Substitutions in a nanobody designed against a BrnT family toxin

The starting design was a 120-residue nanobody with no confidently predicted position on its target, a bacterial toxin of the BrnT family. All structures and effects on binding described here were computed, not measured. Residues are numbered sequentially along each chain, not by an antibody convention.

Target sequence: MRCTFEWDEKKNLTNQKKHGISFEEAQYAFADKKKIILFDLIHSKSEKRYFCITQIKRGIITVRFTYRTKKLRIFGAAFWRAGRKKYLVR

Starting nanobody: QVQLQESGGGLVQAGGSLRLSCAASGSTSRIYSMGWYRQAPGKEREQVAGIDDDGNTEYADSVKGRFTISRDNDTVYLQMNSLKPEDTAVYYCAAAQIVYASPFGIPPYWGQGTQVTVSS

The predicted pose of the binder on its target:
Amino acid sequence: MRCTFEWDEKKNLTNQKKHGISFEEAQYAFADKKKIILFDLIHSKSEKRYFCITQIKRGIITVRFTYRTKKLRIFGAAFWRAGRKKYLVR
Amino acid sequence: QVQLQESGGGLVQAGGSLRLSCAASGSTSRIYSMGWYRQAPGKEREQVAGIDDDGNTEYADSVKGRFTISRDNDTVYLQMNSLKPEDTAVYYCAAAQIVYASPFGIPPYWGQGTQVTVSS
Repeated sequence: MRCTFEWDEKKNLTNQKKHGISFEEAQYAFADKKKIILFDLIHSKSEKRYFCITQIKRGIITVRFTYRTKKLRIFGAAFWRAGRKKYLVR
Repeated sequence: QVQLQESGGGLVQAGGSLRLSCAASGSTSRIYSMGWYRQAPGKEREQVAGIDDDGNTEYADSVKGRFTISRDNDTVYLQMNSLKPEDTAVYYCAAAQIVYASPFGIPPYWGQGTQVTVSS
């Protein structure tokens, strides 16, 4: 149930440049009790991929991640319009 | 438990068309994404097309322009035009539902598959 987080630091820096979101900020947002975990049906081939739709102070973000043994590997985080809609409309 | 029932498979000549259907039942949560995968003998299962609950679609490059995915509530369709022998495979329906209380999500549901055979 409890996990530690990991990521590729180069992807973290790229994500900050492109989207203004660090993976450090994204991991912290997993504490949101209202978060939504969705399976990424379209992009899960050999490795199962997921979205975590979660609230941070600046808005609602979507974090892209996969499960590893006892870790969550973050590989993207952005403001996703459709994800915000799913978070707000329940 | 979500149950997926595929239909519409069969034998068709190259250049022909088929329309696959898949109805989901038994869901207690909103199904936000549905899609089609296929697996030919001796090959790995591959994504064919997907559609979310806002109507956004994705297609494998090999089927773009020939296949069209559509959705009506919890029923997904795949219109397959200009079929080629390379499209011969078992086609699987898949569905993913929203899970609010699970920190690890629920795996997608899969149908049992429907055979599509395209003869030359």

The first round made I98→N in the nanobody's CDR3, where the isoleucine had no assignable contacts. The variant underperformed in silico. It too lacked a reliable placement, so no structural reason could be given.

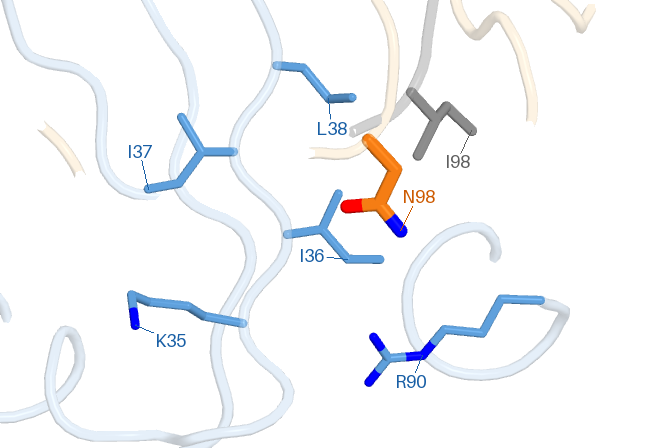
I98→N near target residues K35, I36, I37, L38 and R90, with the old side chain gray, the new one orange and the target blue. Here and below, any dashes link polar atoms that lie close in one sampled model; some don't hold up in repeat predictions, and the text doesn't count them.

The second round combined D52→N/Y100→R, in CDR2 and CDR3, again at positions without known contacts. The result was a better predicted binder and became the best design so far. N52 lay against target I42, while R100 sat near the similarly charged target R90. Neither substitution could be credited alone.

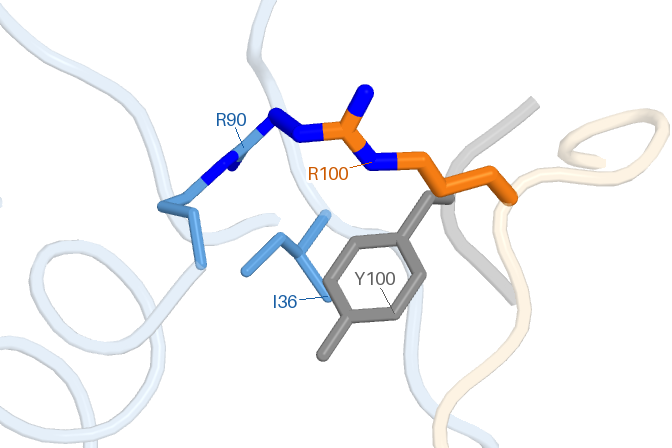
Y100→R with target I36 and R90.

The third round introduced M34→I/P108→L. M34 in CDR1 had grazed target L41, and P108 in CDR3 had rested on F39 and L41. This pair underperformed in silico, and the complex was no longer well defined. Losing the proline's rigidity may have contributed, although the two effects were not separated.

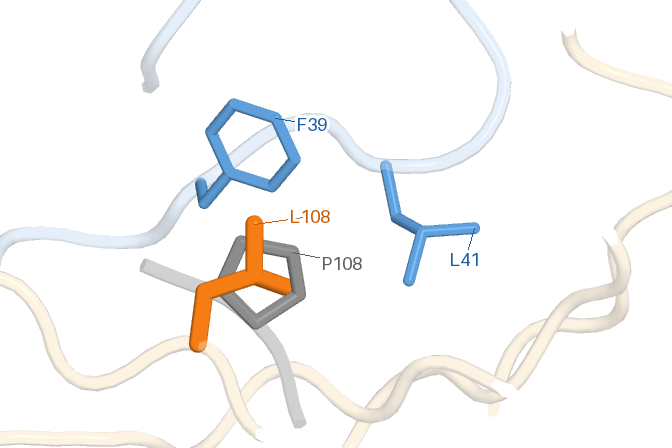
P108→L with target F39 and L41.

In the fourth round, G105→D replaced a CDR3 glycine that brushed target Y50. A poorer predicted binder resulted, with no dependable placement. The loop, as it then sat, may have had no room for a charged side chain.

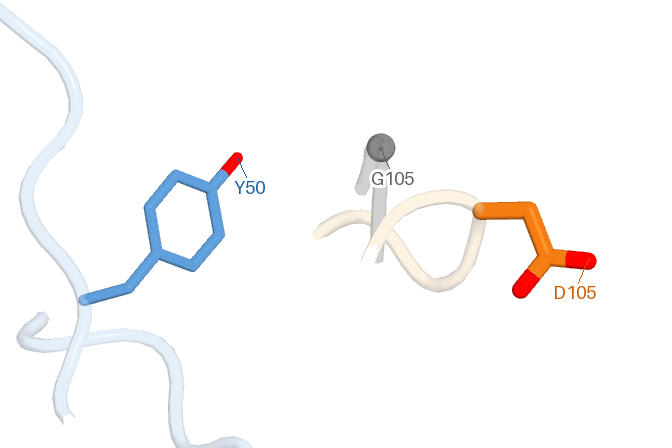
G105→D with target Y50.

The fifth round made A96→V in CDR3, where the alanine touched target F39. It outperformed the best design so far in silico and was kept. Valine reached both F39 and L41, probably filling this hydrophobic patch more completely. Elsewhere, nanobody R30 gained a hydrogen bond to the target's K86 backbone and contact with V89, and nanobody Y32 met F51. In exchange, Y32 lost its hydrogen bond to the target's F39 backbone, and framework Y37 lost those to L41 and S44.

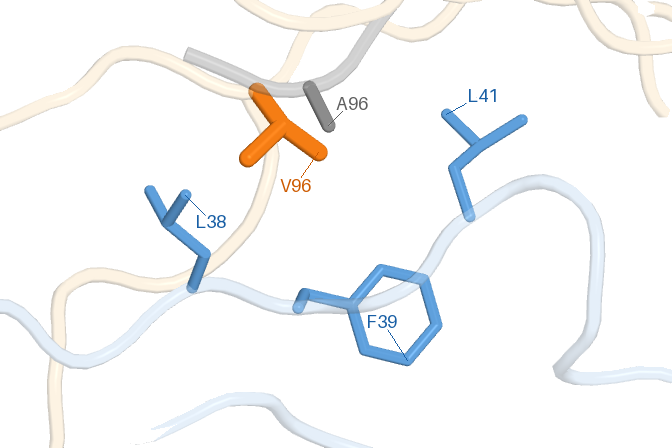
A96→V with target L38, F39 and L41.

The sixth round, R30→Y, changed the CDR1 arginine that bonded to the K86 backbone and leaned on V89. The variant was a much poorer predicted binder and could not be placed with confidence. A rigid ring probably could not reproduce arginine's flexible reach to that backbone.

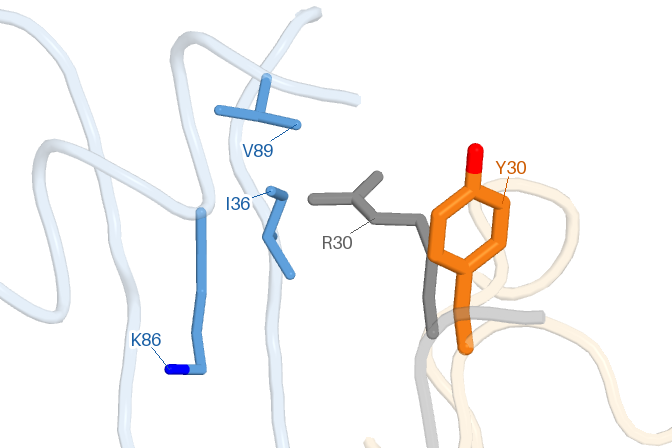
R30→Y with target I36, K86 and V89.

The seventh round paired G50→Q/R100→L. G50 in CDR2 lightly touched target L41 and I42, while R100 by now hydrogen-bonded to the backbones of K34, Y87 and V89 and lay against I36 and Y87. The pair underperformed severely in silico, leaving no reliable complex. Leucine's side chain cannot form those bonds, but glutamine may also have crowded the interface.

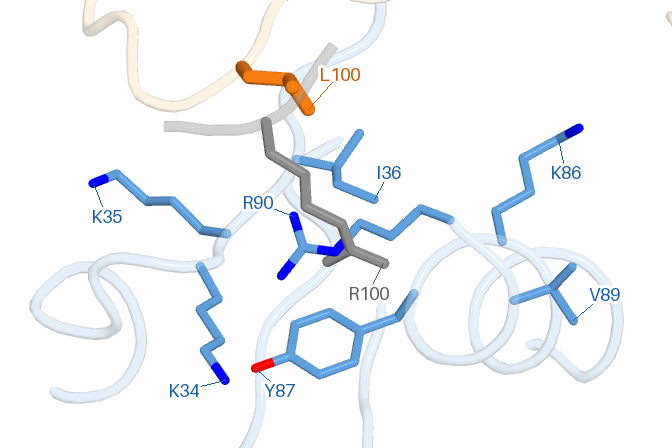
R100→L with target K34, K35, I36, K86, Y87, V89 and R90.

The eighth round returned to G105→D, with the glycine now skimming target I37. It gave a better predicted binder and was carried forward. D105 rested on target Y67, V96 reached L38, and nanobody S102 contacted I37 and bonded to its backbone. A like-charge approach between nanobody K64 and target K45 disappeared, as did hydrogen bonds from R100 to K34 and from nanobody F104 to Y67. Only V96 distinguished this background from that of the fourth round, suggesting that valine had repositioned the loop enough to admit aspartate.

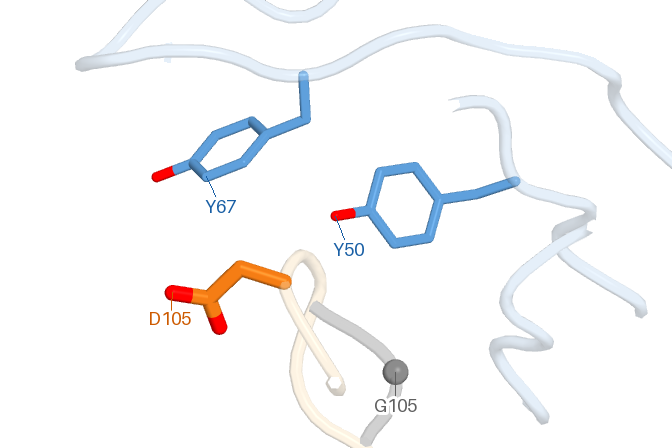
G105→D with target Y50 and Y67, the old binder laid onto the new pose.

The ninth round made I51→T/V99→A. Both residues made only glancing contact, I51 in CDR2 with target I42, and V99 in CDR3 with K35, I36 and I37. In silico, the variant underperformed by a wide margin and had no settled position. Such light contacts did not explain the loss.

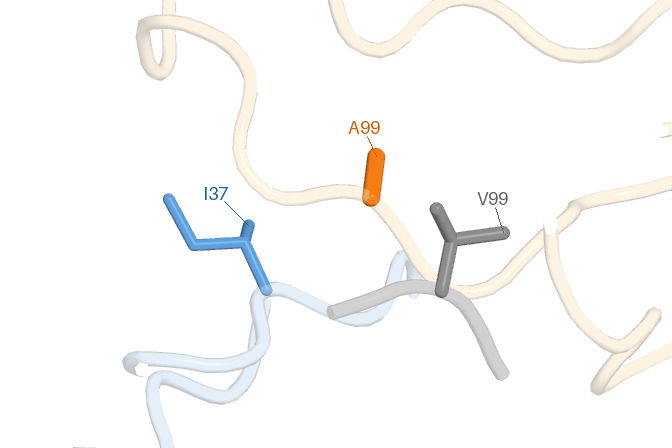
V99→A with target I37.

The tenth round combined Y32→N/E58→K. Y32 in CDR1 lay against target L38, F51, W80 and K86, while E58 in CDR2 touched I42 and formed a salt bridge with K45. This was a poorer predicted binder. N32 kept L38 and K86, even hydrogen-bonding to the latter, but lost both aromatic partners. K58 kept I42 but lost the salt bridge. Either loss could have been responsible.

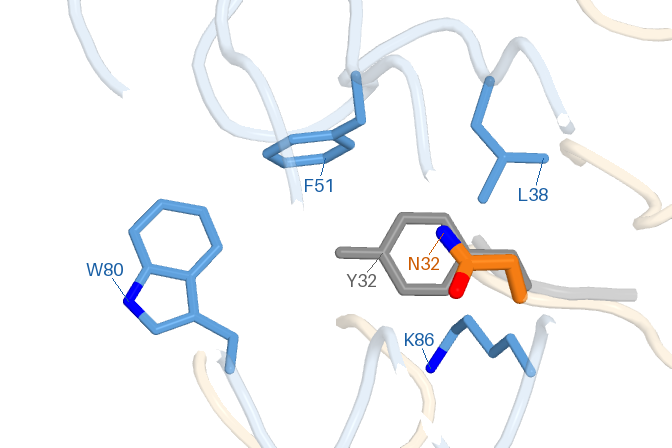
Y32→N with target L38, F51, W80 and K86.

The eleventh round made V99→A alone, shortening the side chain that skirted target K35, I36 and I37. It greatly underperformed in silico, with no trustworthy placement. This substitution could therefore have accounted for the ninth round's result, perhaps by altering the shape of this particular loop.

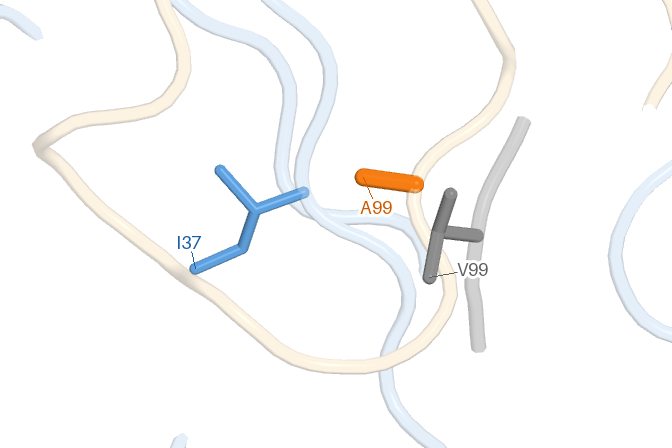
V99→A as a single substitution, with target I37.

In the twelfth round, S33→M/P108→F changed a CDR1 serine at the edge of target F39 and L41 and the proline resting on F39. The design was a far poorer predicted binder, and its position became uncertain. Both replacements were bulkier and may have overfilled the patch. As in the third round, the proline's role was not isolated.

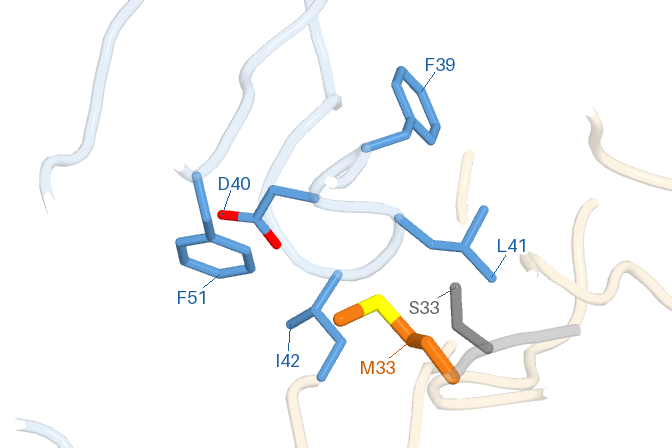
S33→M with target F39, D40, L41, I42 and F51.

The thirteenth round made R100→D, at an arginine then lying against target K34 and bonded to the Y87 backbone. The variant underperformed heavily in silico and yielded no confident complex. Although a negative charge might seem suited to the nearby lysines, aspartate is short and cannot donate hydrogen bonds to backbone carbonyls.

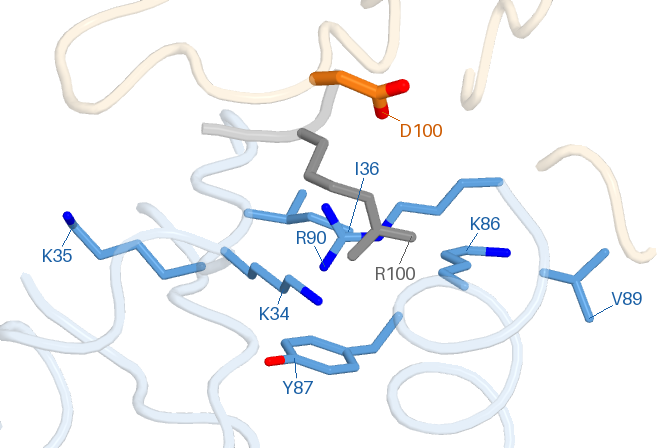
R100→D with target K34, K35, I36, K86, Y87, V89 and R90.

The fourteenth round, R100→G, removed the same side chain from its contacts with K34 and Y87. This too was a much poorer predicted binder without a secure placement. Since glycine added neither bulk nor charge, the likeliest explanation was the loss of arginine's own interactions.

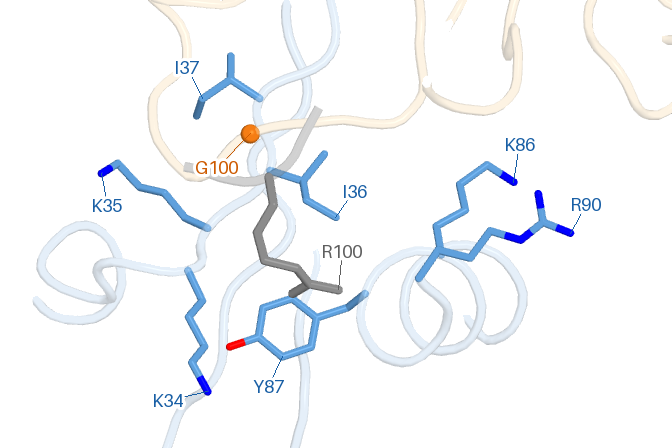
R100→G with target K34, K35, I36, I37, K86, Y87 and R90, the variant laid onto the earlier design's pose.

The fifteenth round joined V99→A/A101→G in CDR3. V99 still skirted target K35, I36 and I37, and A101 shared a backbone-to-backbone hydrogen bond with K35. Together they outperformed the best design so far in silico and were retained. Both positions kept their contacts, and S102 lost its bond to I37, so the contacts did not explain the gain. Comparison with the eleventh round showed that G101 made A99 acceptable, possibly by freeing the backbone, although G101 was not tested alone.

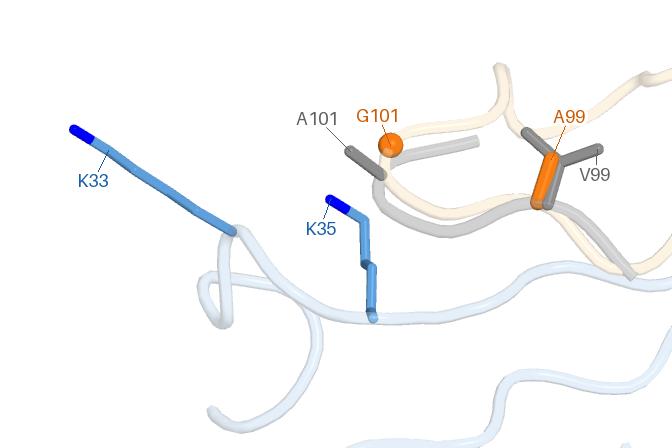
V99→A/A101→G with target K33 and K35.

The sixteenth round made R30→G/S102→N. R30 still held the target's K86 backbone and V89, and S102 in CDR3 grazed I37. A far poorer predicted binder emerged. Neither new residue kept steady contact, and the nanobody shifted. Y32 left F51 and W80 and bonded to the F39 backbone, V96 left L38, and S33 and E58 met target L41 and H43, respectively. Loss of the R30 anchor would fit the sixth round, but N102 may have shared responsibility.

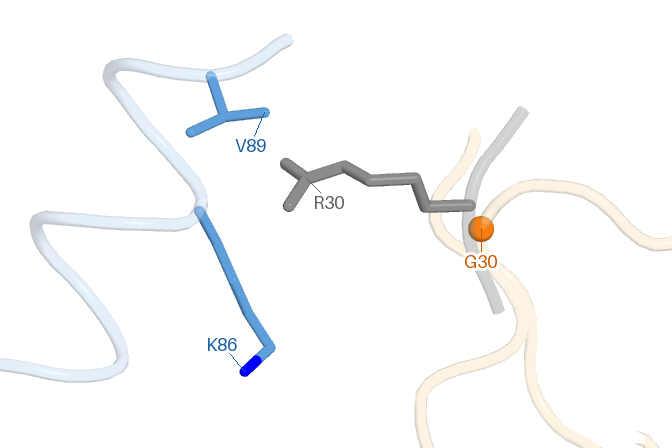
R30→G with target K86 and V89.

The best design overall came from the fifteenth round and carried D52→N/A96→V/V99→A/Y100→R/A101→G/G105→D. It was a far better predicted binder than the start, with a confidently modelled interface.

Final nanobody: QVQLQESGGGLVQAGGSLRLSCAASGSTSRIYSMGWYRQAPGKEREQVAGINDDGNTEYADSVKGRFTISRDNDTVYLQMNSLKPEDTAVYYCAAVQIARGSPFDIPPYWGQGTQVTVSS

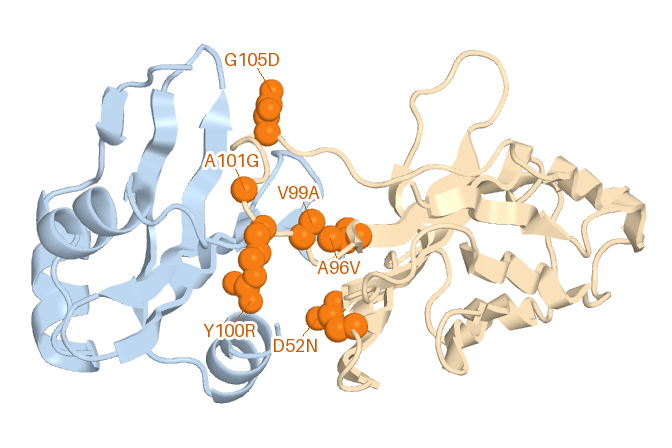
The final complex, with the target pale blue, the nanobody pale orange and side chains differing from the start as orange spheres.

Overall, the predictions favored hydrophobic cover for the target strand from I36 to F39 and the adjoining L41, supplied by nanobody V96, I98, I106, P108 and Y37. Aromatic side chains occupied two patches, with Y32 against target L38, F51 and W80, and the never-varied F104 against C3, F30, I37, Y67 and L72. Arginines at nanobody positions 30 and 100 provided long hydrogen-bond donors to the target backbone at K34, K86, Y87 and V89, and G101 paired with the K35 backbone. Acidic D53 and E58 met target K86 and K45, while N52 rested on I42 and D105 on Y67.

The predictions argued against replacing either arginine and, less conclusively because the substitutions were paired, against adding bulk at 33, 50 or 108, shrinking Y32 or reversing the charge at 58. They favored D105 only alongside V96, and A99 only alongside G101.